Biochemist: The target is a bacterial polymerase beta nucleotidyltransferase domain-containing protein: MDKNIGIAITKYLDLIKEKYSNIESAYLFGSYAKGKTTDDSDIDLALIFTILDDSRRFDVQVQLMLLASKIDSRIEPHPISREDFNSGNPFVVEIKKTGIEIAA

The starting nanobody, numbered sequentially along its chain, is: QVQLQESGGGLVQAGGSLRLSCAASGRTFSIEPMGWFRQAPGTEREFVAAIRWSDGDTYYADSVKGRFTISIDKAKNTVYLQMNSLKPEDTAVYYCAANERIHPVITKLYWGQGTQVTVSS

Here is the predicted structure of the unmutated complex.
Amino acid sequence: MDKNIGIAITKYLDLIKEKYSNIESAYLFGSYAKGKTTDDSDIDLALIFTILDDSRRFDVQVQLMLLASKIDSRIEPHPISREDFNSGNPFVVEIKKTGIEIAA
Amino acid sequence: QVQLQESGGGLVQAGGSLRLSCAASGRTFSIEPMGWFRQAPGTEREFVAAIRWSDGDTYYADSVKGRFTISIDKAKNTVYLQMNSLKPEDTAVYYCAANERIHPVITKLYWGQGTQVTVSS
């Protein structure tokens, strides 16, 4: 993992944990996890919440994006409930298979 | 790919009402949810209200419950925000936002350009 994006991700995770106590894990996926990046590549982060109600998902996603802009605007957060992460969904399977887990 | 255009902002006296509209165009058949955020000068952008496109279920920030109503017209791909009993603290730029569902657990976020709402005392 690129040292510069690792620093940005760590700062970001520290910031969001001040607002959300129920993030259990994070995965880097997409271009940066595969090492195939350009200057315009997003830093895709799956953020696994212990509980994430549908009523809160939109607000949470927007707040996470707004917080990302304070650290590194390339960061694109993806809040995923633990239930969805364990669901066997093909997208989640791909994250588990090819993503890089980051201590939260 | 998704374009959002807000309208309906303006100047209104405290206690008055305004109705904001947000028309979505481009690739719109998978948008869910849509909603409104607002930002006053020197503050963070905050959630106001959202509506889930599939079933019409609504969500409100505590500060606007009972005063604001969000609704949709699916035929026009438009979300509305009816704002009643307006207060000076509701003064802000109001942004329409939409999540396009690109995957069962992943959405893409789109923003409009914003419309100014000013509530005078």

Structural biologist: All the structures and binding outcomes here come from computation rather than measurement.

Biochemist: What does G35D do in the nanobody's CDR1?

Structural biologist: The starting design has no reliable pose, so G35 has no known partners. The predicted effect is negative. The variant cannot be placed reliably either, so contacts offer no explanation, and glycine stays.

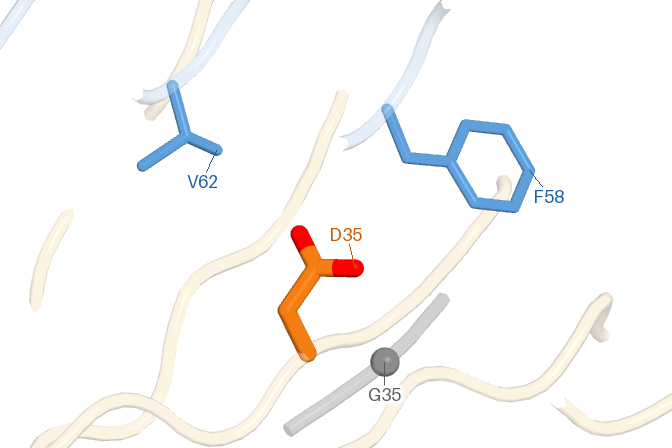
G35D with target F58 and V62, showing the old side chain in gray, the new one in orange and target residues in blue. In every panel, a dashed line is a polar contact in that particular model; the text counts only contacts that most of the models share.

Biochemist: And R52N, in CDR2?

Structural biologist: R52 likewise has no assignable contacts. Replacing it with a shorter, neutral amide is computed to make little difference. The pose remains uncertain, and arginine is kept.

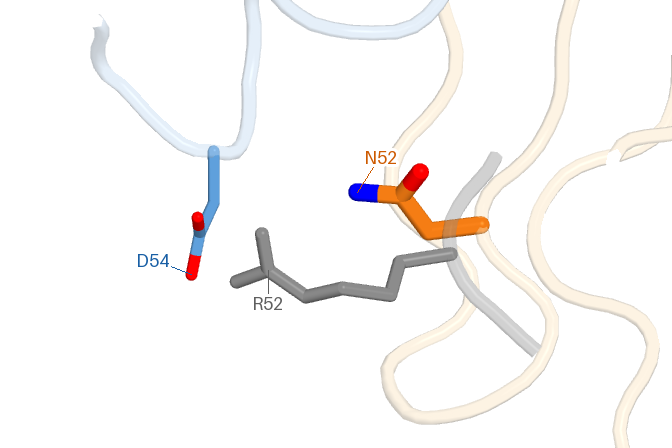
R52N beside target D54.

Biochemist: What about Y59Q in the same loop?

Structural biologist: What the tyrosine touches is also unknown, and the predicted effect is neutral. Glutamine does not settle the docking, so the starting sequence remains the working design.

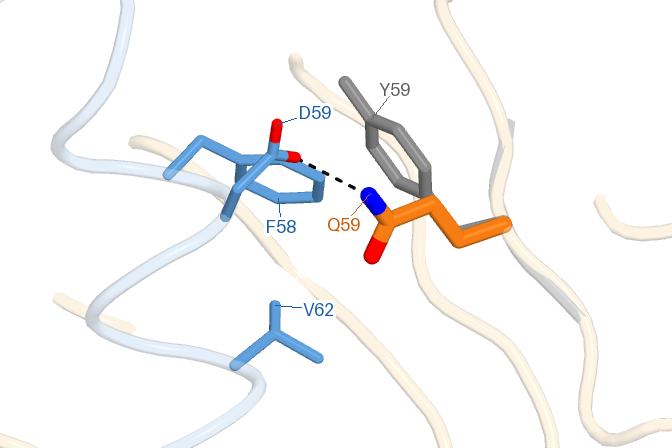
Y59Q with target F58, D59 and V62, the old binder overlaid on the new pose.

Biochemist: How does P33D in CDR1 fare?

Structural biologist: The proline has no defined partner. This mutation is computed to be favorable and enters the working design. A credible pose emerges, with D33 against target F58. Removing proline's ring may let the loop adjust, though that is an inference.

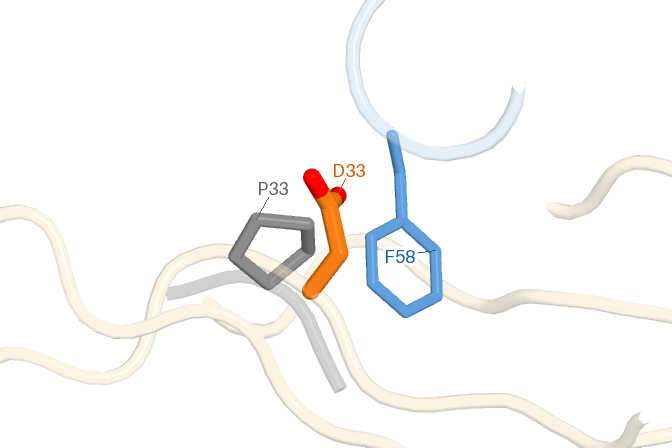
P33D next to target F58.

Biochemist: What if that charge is reversed, with D33R?

Structural biologist: D33 rests on target F58. The predicted effect is neutral, so aspartate stays. Arginine keeps that contact and adds a salt bridge to target D54 and a hydrogen bond to its backbone. Binder R52 trades its own bond to that backbone for a salt bridge, while binder E32 ends up near the similarly charged D54. Binder Y59 shifts from target S55 to R56, and binder I106 leaves target F29. The gains and losses may cancel.

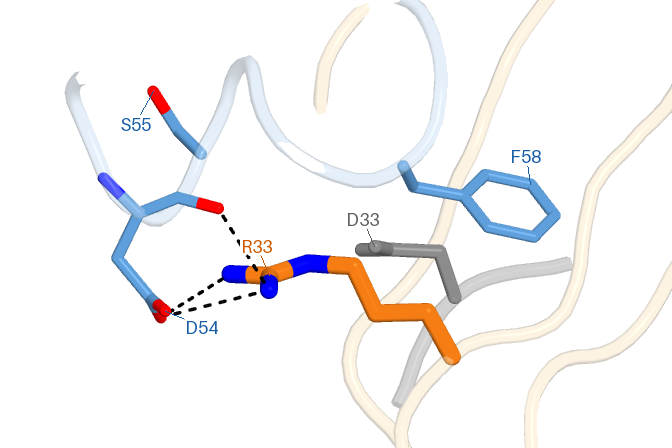
D33R among target D54, S55 and F58.

Biochemist: What happens with Y59R in CDR2?

Structural biologist: In the working design, Y59 lies against target S55. The predicted effect is positive, and the mutation is carried forward. Binder R59 forms a salt bridge with target D59, and binder R101 gains one with target D54. Binder V105 moves from target I80 to D84 and N89, while binder F47 and I106 lose touch with target D59 and F29, respectively. Better pairing with the target's acidic residues probably helps.

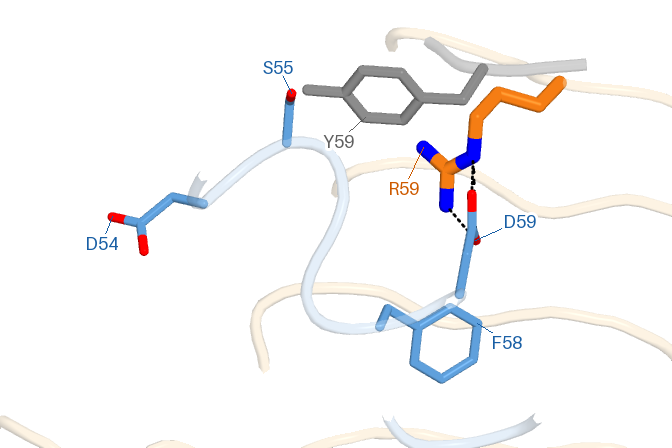
Y59R with target D54, S55, F58 and D59.

Biochemist: And N99F, in CDR3?

Structural biologist: N99 touches target F58. The swap is computed to be strongly unfavorable. The ring reaches target R57, F58 and Q61, but binder R52 loses its hydrogen bond to the target D54 backbone, binder T107 loses its backbone hydrogen bond with target Q61, and binder A97 comes off F58. The rigid bulk seems to displace its neighbors.

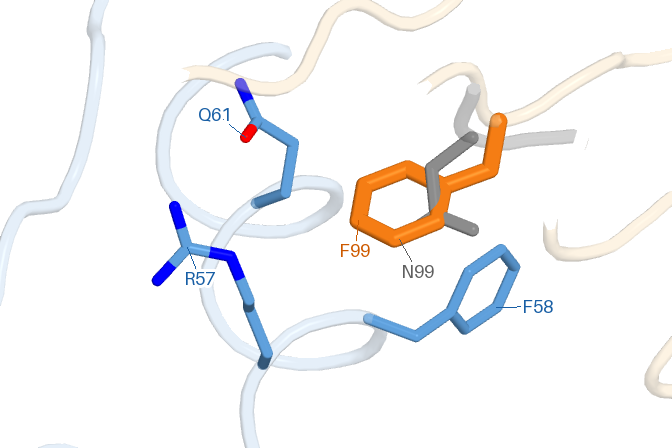
N99F alongside target R57, F58 and Q61.

Biochemist: Further along CDR3, what does I102Y do?

Structural biologist: I102 makes no consistent contact with the target, and predicted binding is essentially unchanged. Tyrosine finds no lasting partner either, which probably explains the tolerance, although binder K108 loses its salt bridge with target E76. Isoleucine is retained.

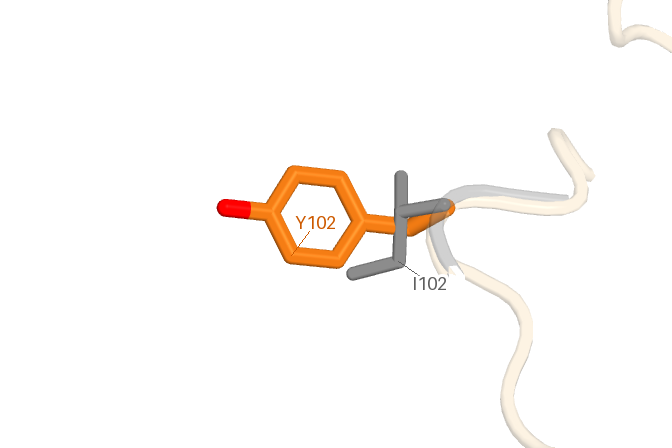
I102Y, with no target residue near enough to draw.

Biochemist: How about N99Q?

Structural biologist: Again the asparagine starts against target F58. The predicted effect is neutral, and N99 stays. Glutamine touches target R57 and F58 and hydrogen-bonds to Q61. A flexible amide apparently fits where a ring does not, but its added contacts bring no computed advantage.

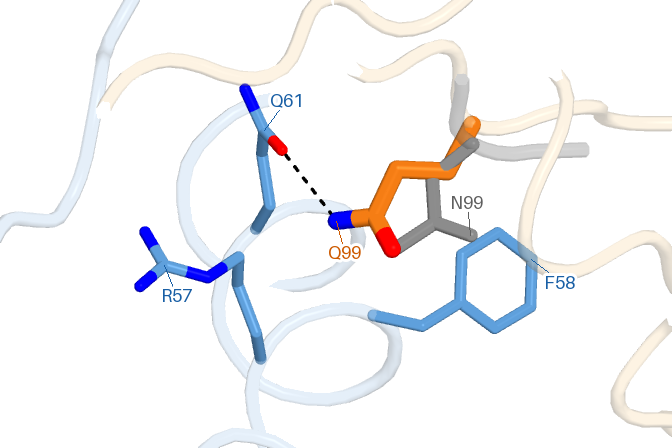
N99Q with target R57, F58 and Q61.

Biochemist: What comes of A97L, at the base of CDR3?

Structural biologist: The alanine's methyl group meets target F58. Leucine is computed to be unfavorable. It touches both F58 and target V62, but the binder's framework residue F37 loses F58, and binder V105 loses target N89. The larger side chain may crowd a space that is already filled.

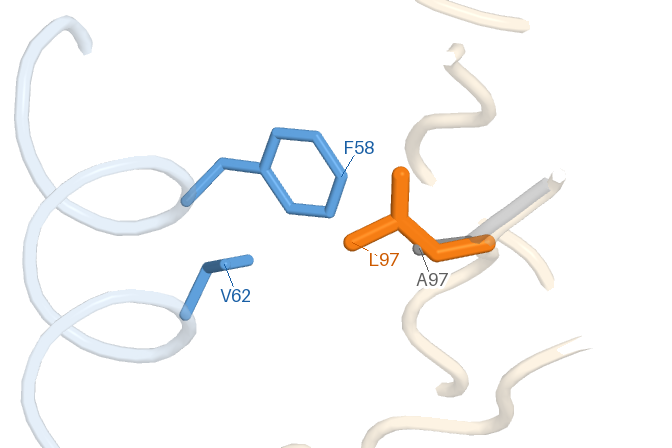
A97L beside target F58 and V62.

Biochemist: Back in CDR1, what about D33K?

Structural biologist: D33 sits against target F58, and the predicted effect of lysine is negative. It keeps that contact and hydrogen-bonds to the target D54 backbone, while binder R52 loses its bond there without the salt bridge it gains in D33R. Binder E32 again approaches D54. Binder F47 regains target D59, but binder E44 and V105 lose their packing against target K70 and N89. The losses plausibly outweigh the gains.

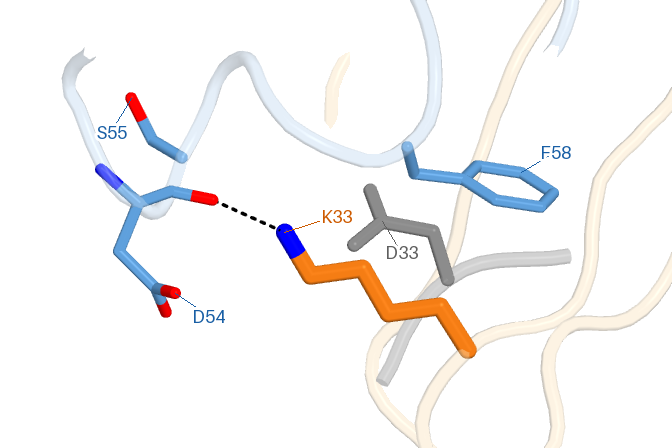
D33K with target D54, S55 and F58.

Biochemist: And a small polar residue there, D33S?

Structural biologist: The aspartate's partner is still target F58. Serine is computed to be highly unfavorable, so D33 remains. It also touches F58, but binder R52 loses its bond to the target D54 backbone, and binder E44 no longer rests on target K70. Aspartate may help position R52, although the contacts hardly explain so large a drop.

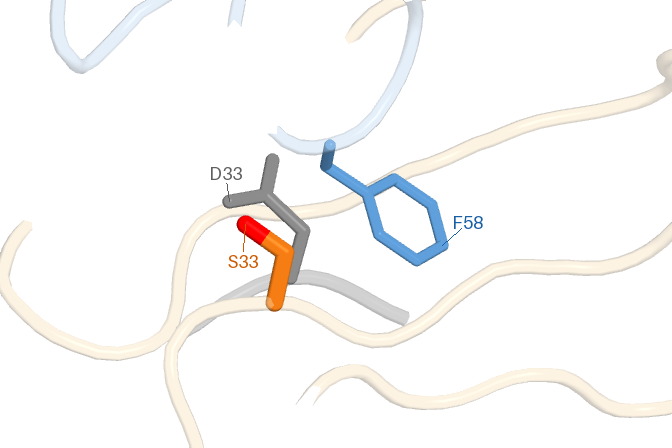
D33S next to target F58.

Biochemist: What does L109F do in CDR3?

Structural biologist: L109 lies along a target helix, touching F58, Q61, V62 and M65. The predicted effect is strongly negative. The variant no longer has a dependable pose, which suggests that the ring cannot be accommodated against the helix.

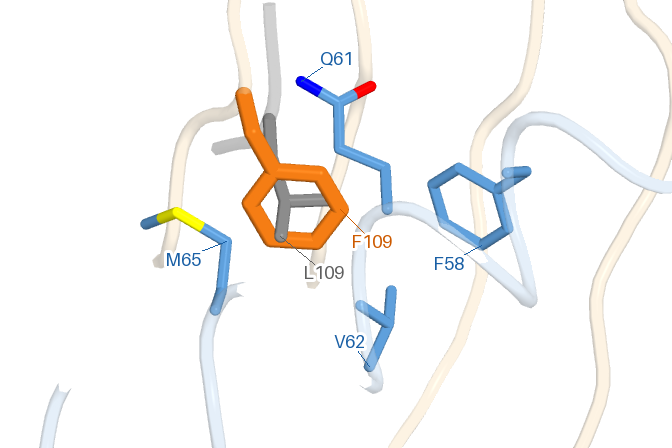
L109F with target F58, Q61, V62 and M65.

Biochemist: And L109M?

Structural biologist: Leucine starts with those same helix partners, and methionine too is computed to be very unfavorable. It keeps them all, and binder R52 even gains a salt bridge with target D54, so the contacts don't account for the result. Perhaps a long, flexible chain fits less well than a compact, branched one.

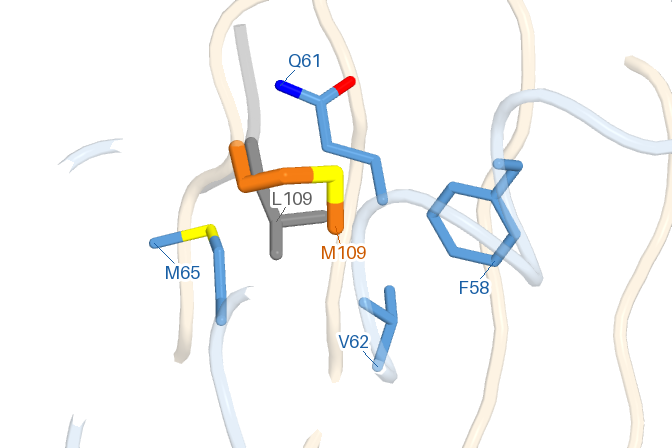
L109M beside target F58, Q61, V62 and M65.

Biochemist: What about L109V?

Structural biologist: Leucine again spans target F58, Q61, V62 and M65. Here the predicted effect is positive, and valine joins the working design. It gives up F58 but keeps the others, and binder R52 settles against target S55. A shorter, branched side chain may let the surfaces seat better. That apparently outweighs losing the salt bridge from binder K108 to target E76 and bringing binder E32 and D33 near the acidic target D54 and D59.

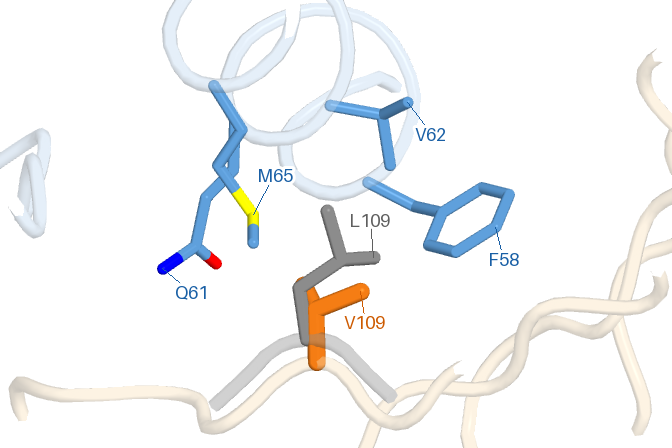
L109V alongside target F58, Q61, V62 and M65.

Biochemist: With valine in place, what does N99F do?

Structural biologist: N99 still contacts target F58, and the mutation is again computed to be strongly unfavorable. The ring touches target F58, Q61 and M65. Binder F47 and V105 gain packing against target V62 and I80, and binder H103 hydrogen-bonds to target N89. Binder D33 also moves clear of target D59. Yet binder F37 comes off F58, and binder R52 loses its bond to the target D54 backbone. That bond breaks in both N99F variants, suggesting that the ring disturbs the same arrangement.

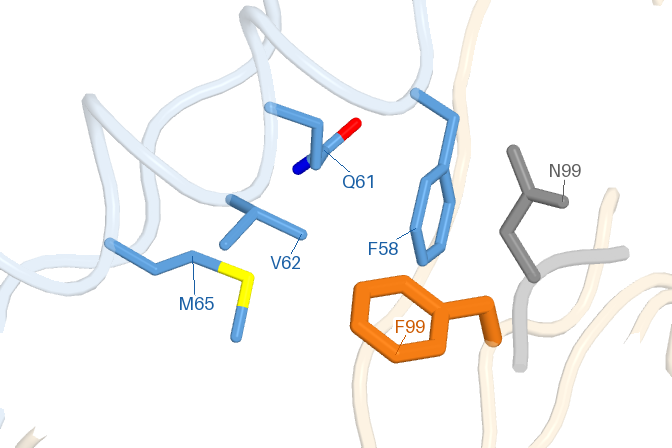
N99F with target F58, Q61, V62 and M65.

Biochemist: Which design comes out best overall?

Structural biologist: The one carrying P33D, Y59R and L109V. Their combined predicted effect is strongly positive relative to the start, and the interface is modelled with confidence. Its sequence is: QVQLQESGGGLVQAGGSLRLSCAASGRTFSIEDMGWFRQAPGTEREFVAAIRWSDGDTRYADSVKGRFTISIDKAKNTVYLQMNSLKPEDTAVYYCAANERIHPVITKVYWGQGTQVTVSS

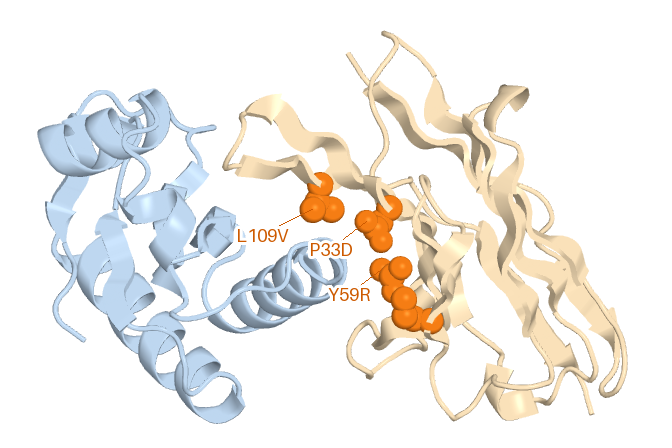
The whole final complex, with the target pale blue, the binder pale orange and the side chains changed by P33D, Y59R and L109V as orange spheres.

Biochemist: So what does this target want from a binder?

Structural biologist: The predictions favor a close fit to the target helix bearing F58, Q61, V62, M65 and L66. Binder D33, F37, A50, A97 and N99 surround F58, while binder V109, W111 and R45 continue along the helix and T107 hydrogen-bonds to target Q61. Binder H103, V105 and I106 cover another patch around target F91. Among the residues tried in the binder, the preference is for small alanine at 97, an amide at 99, compact valine at 109 and aspartate at 33, where arginine is comparable in the one background tested.

Around that core, they favor complementary charges: binder R59 with target D59, binder R101 with target D54, binder D57 with target R56, and binder E44 with target K70. The hydrogen bond from binder R52 to the target D54 backbone looks worth preserving, since several unfavorable variants lose it.

They argue against leucine at binder position 97, phenylalanine at 99, phenylalanine or methionine at 109, and serine or lysine at 33. Near target F58, a side chain that leaves its neighbors' contacts intact is generally predicted to serve better than one that adds contacts at their expense.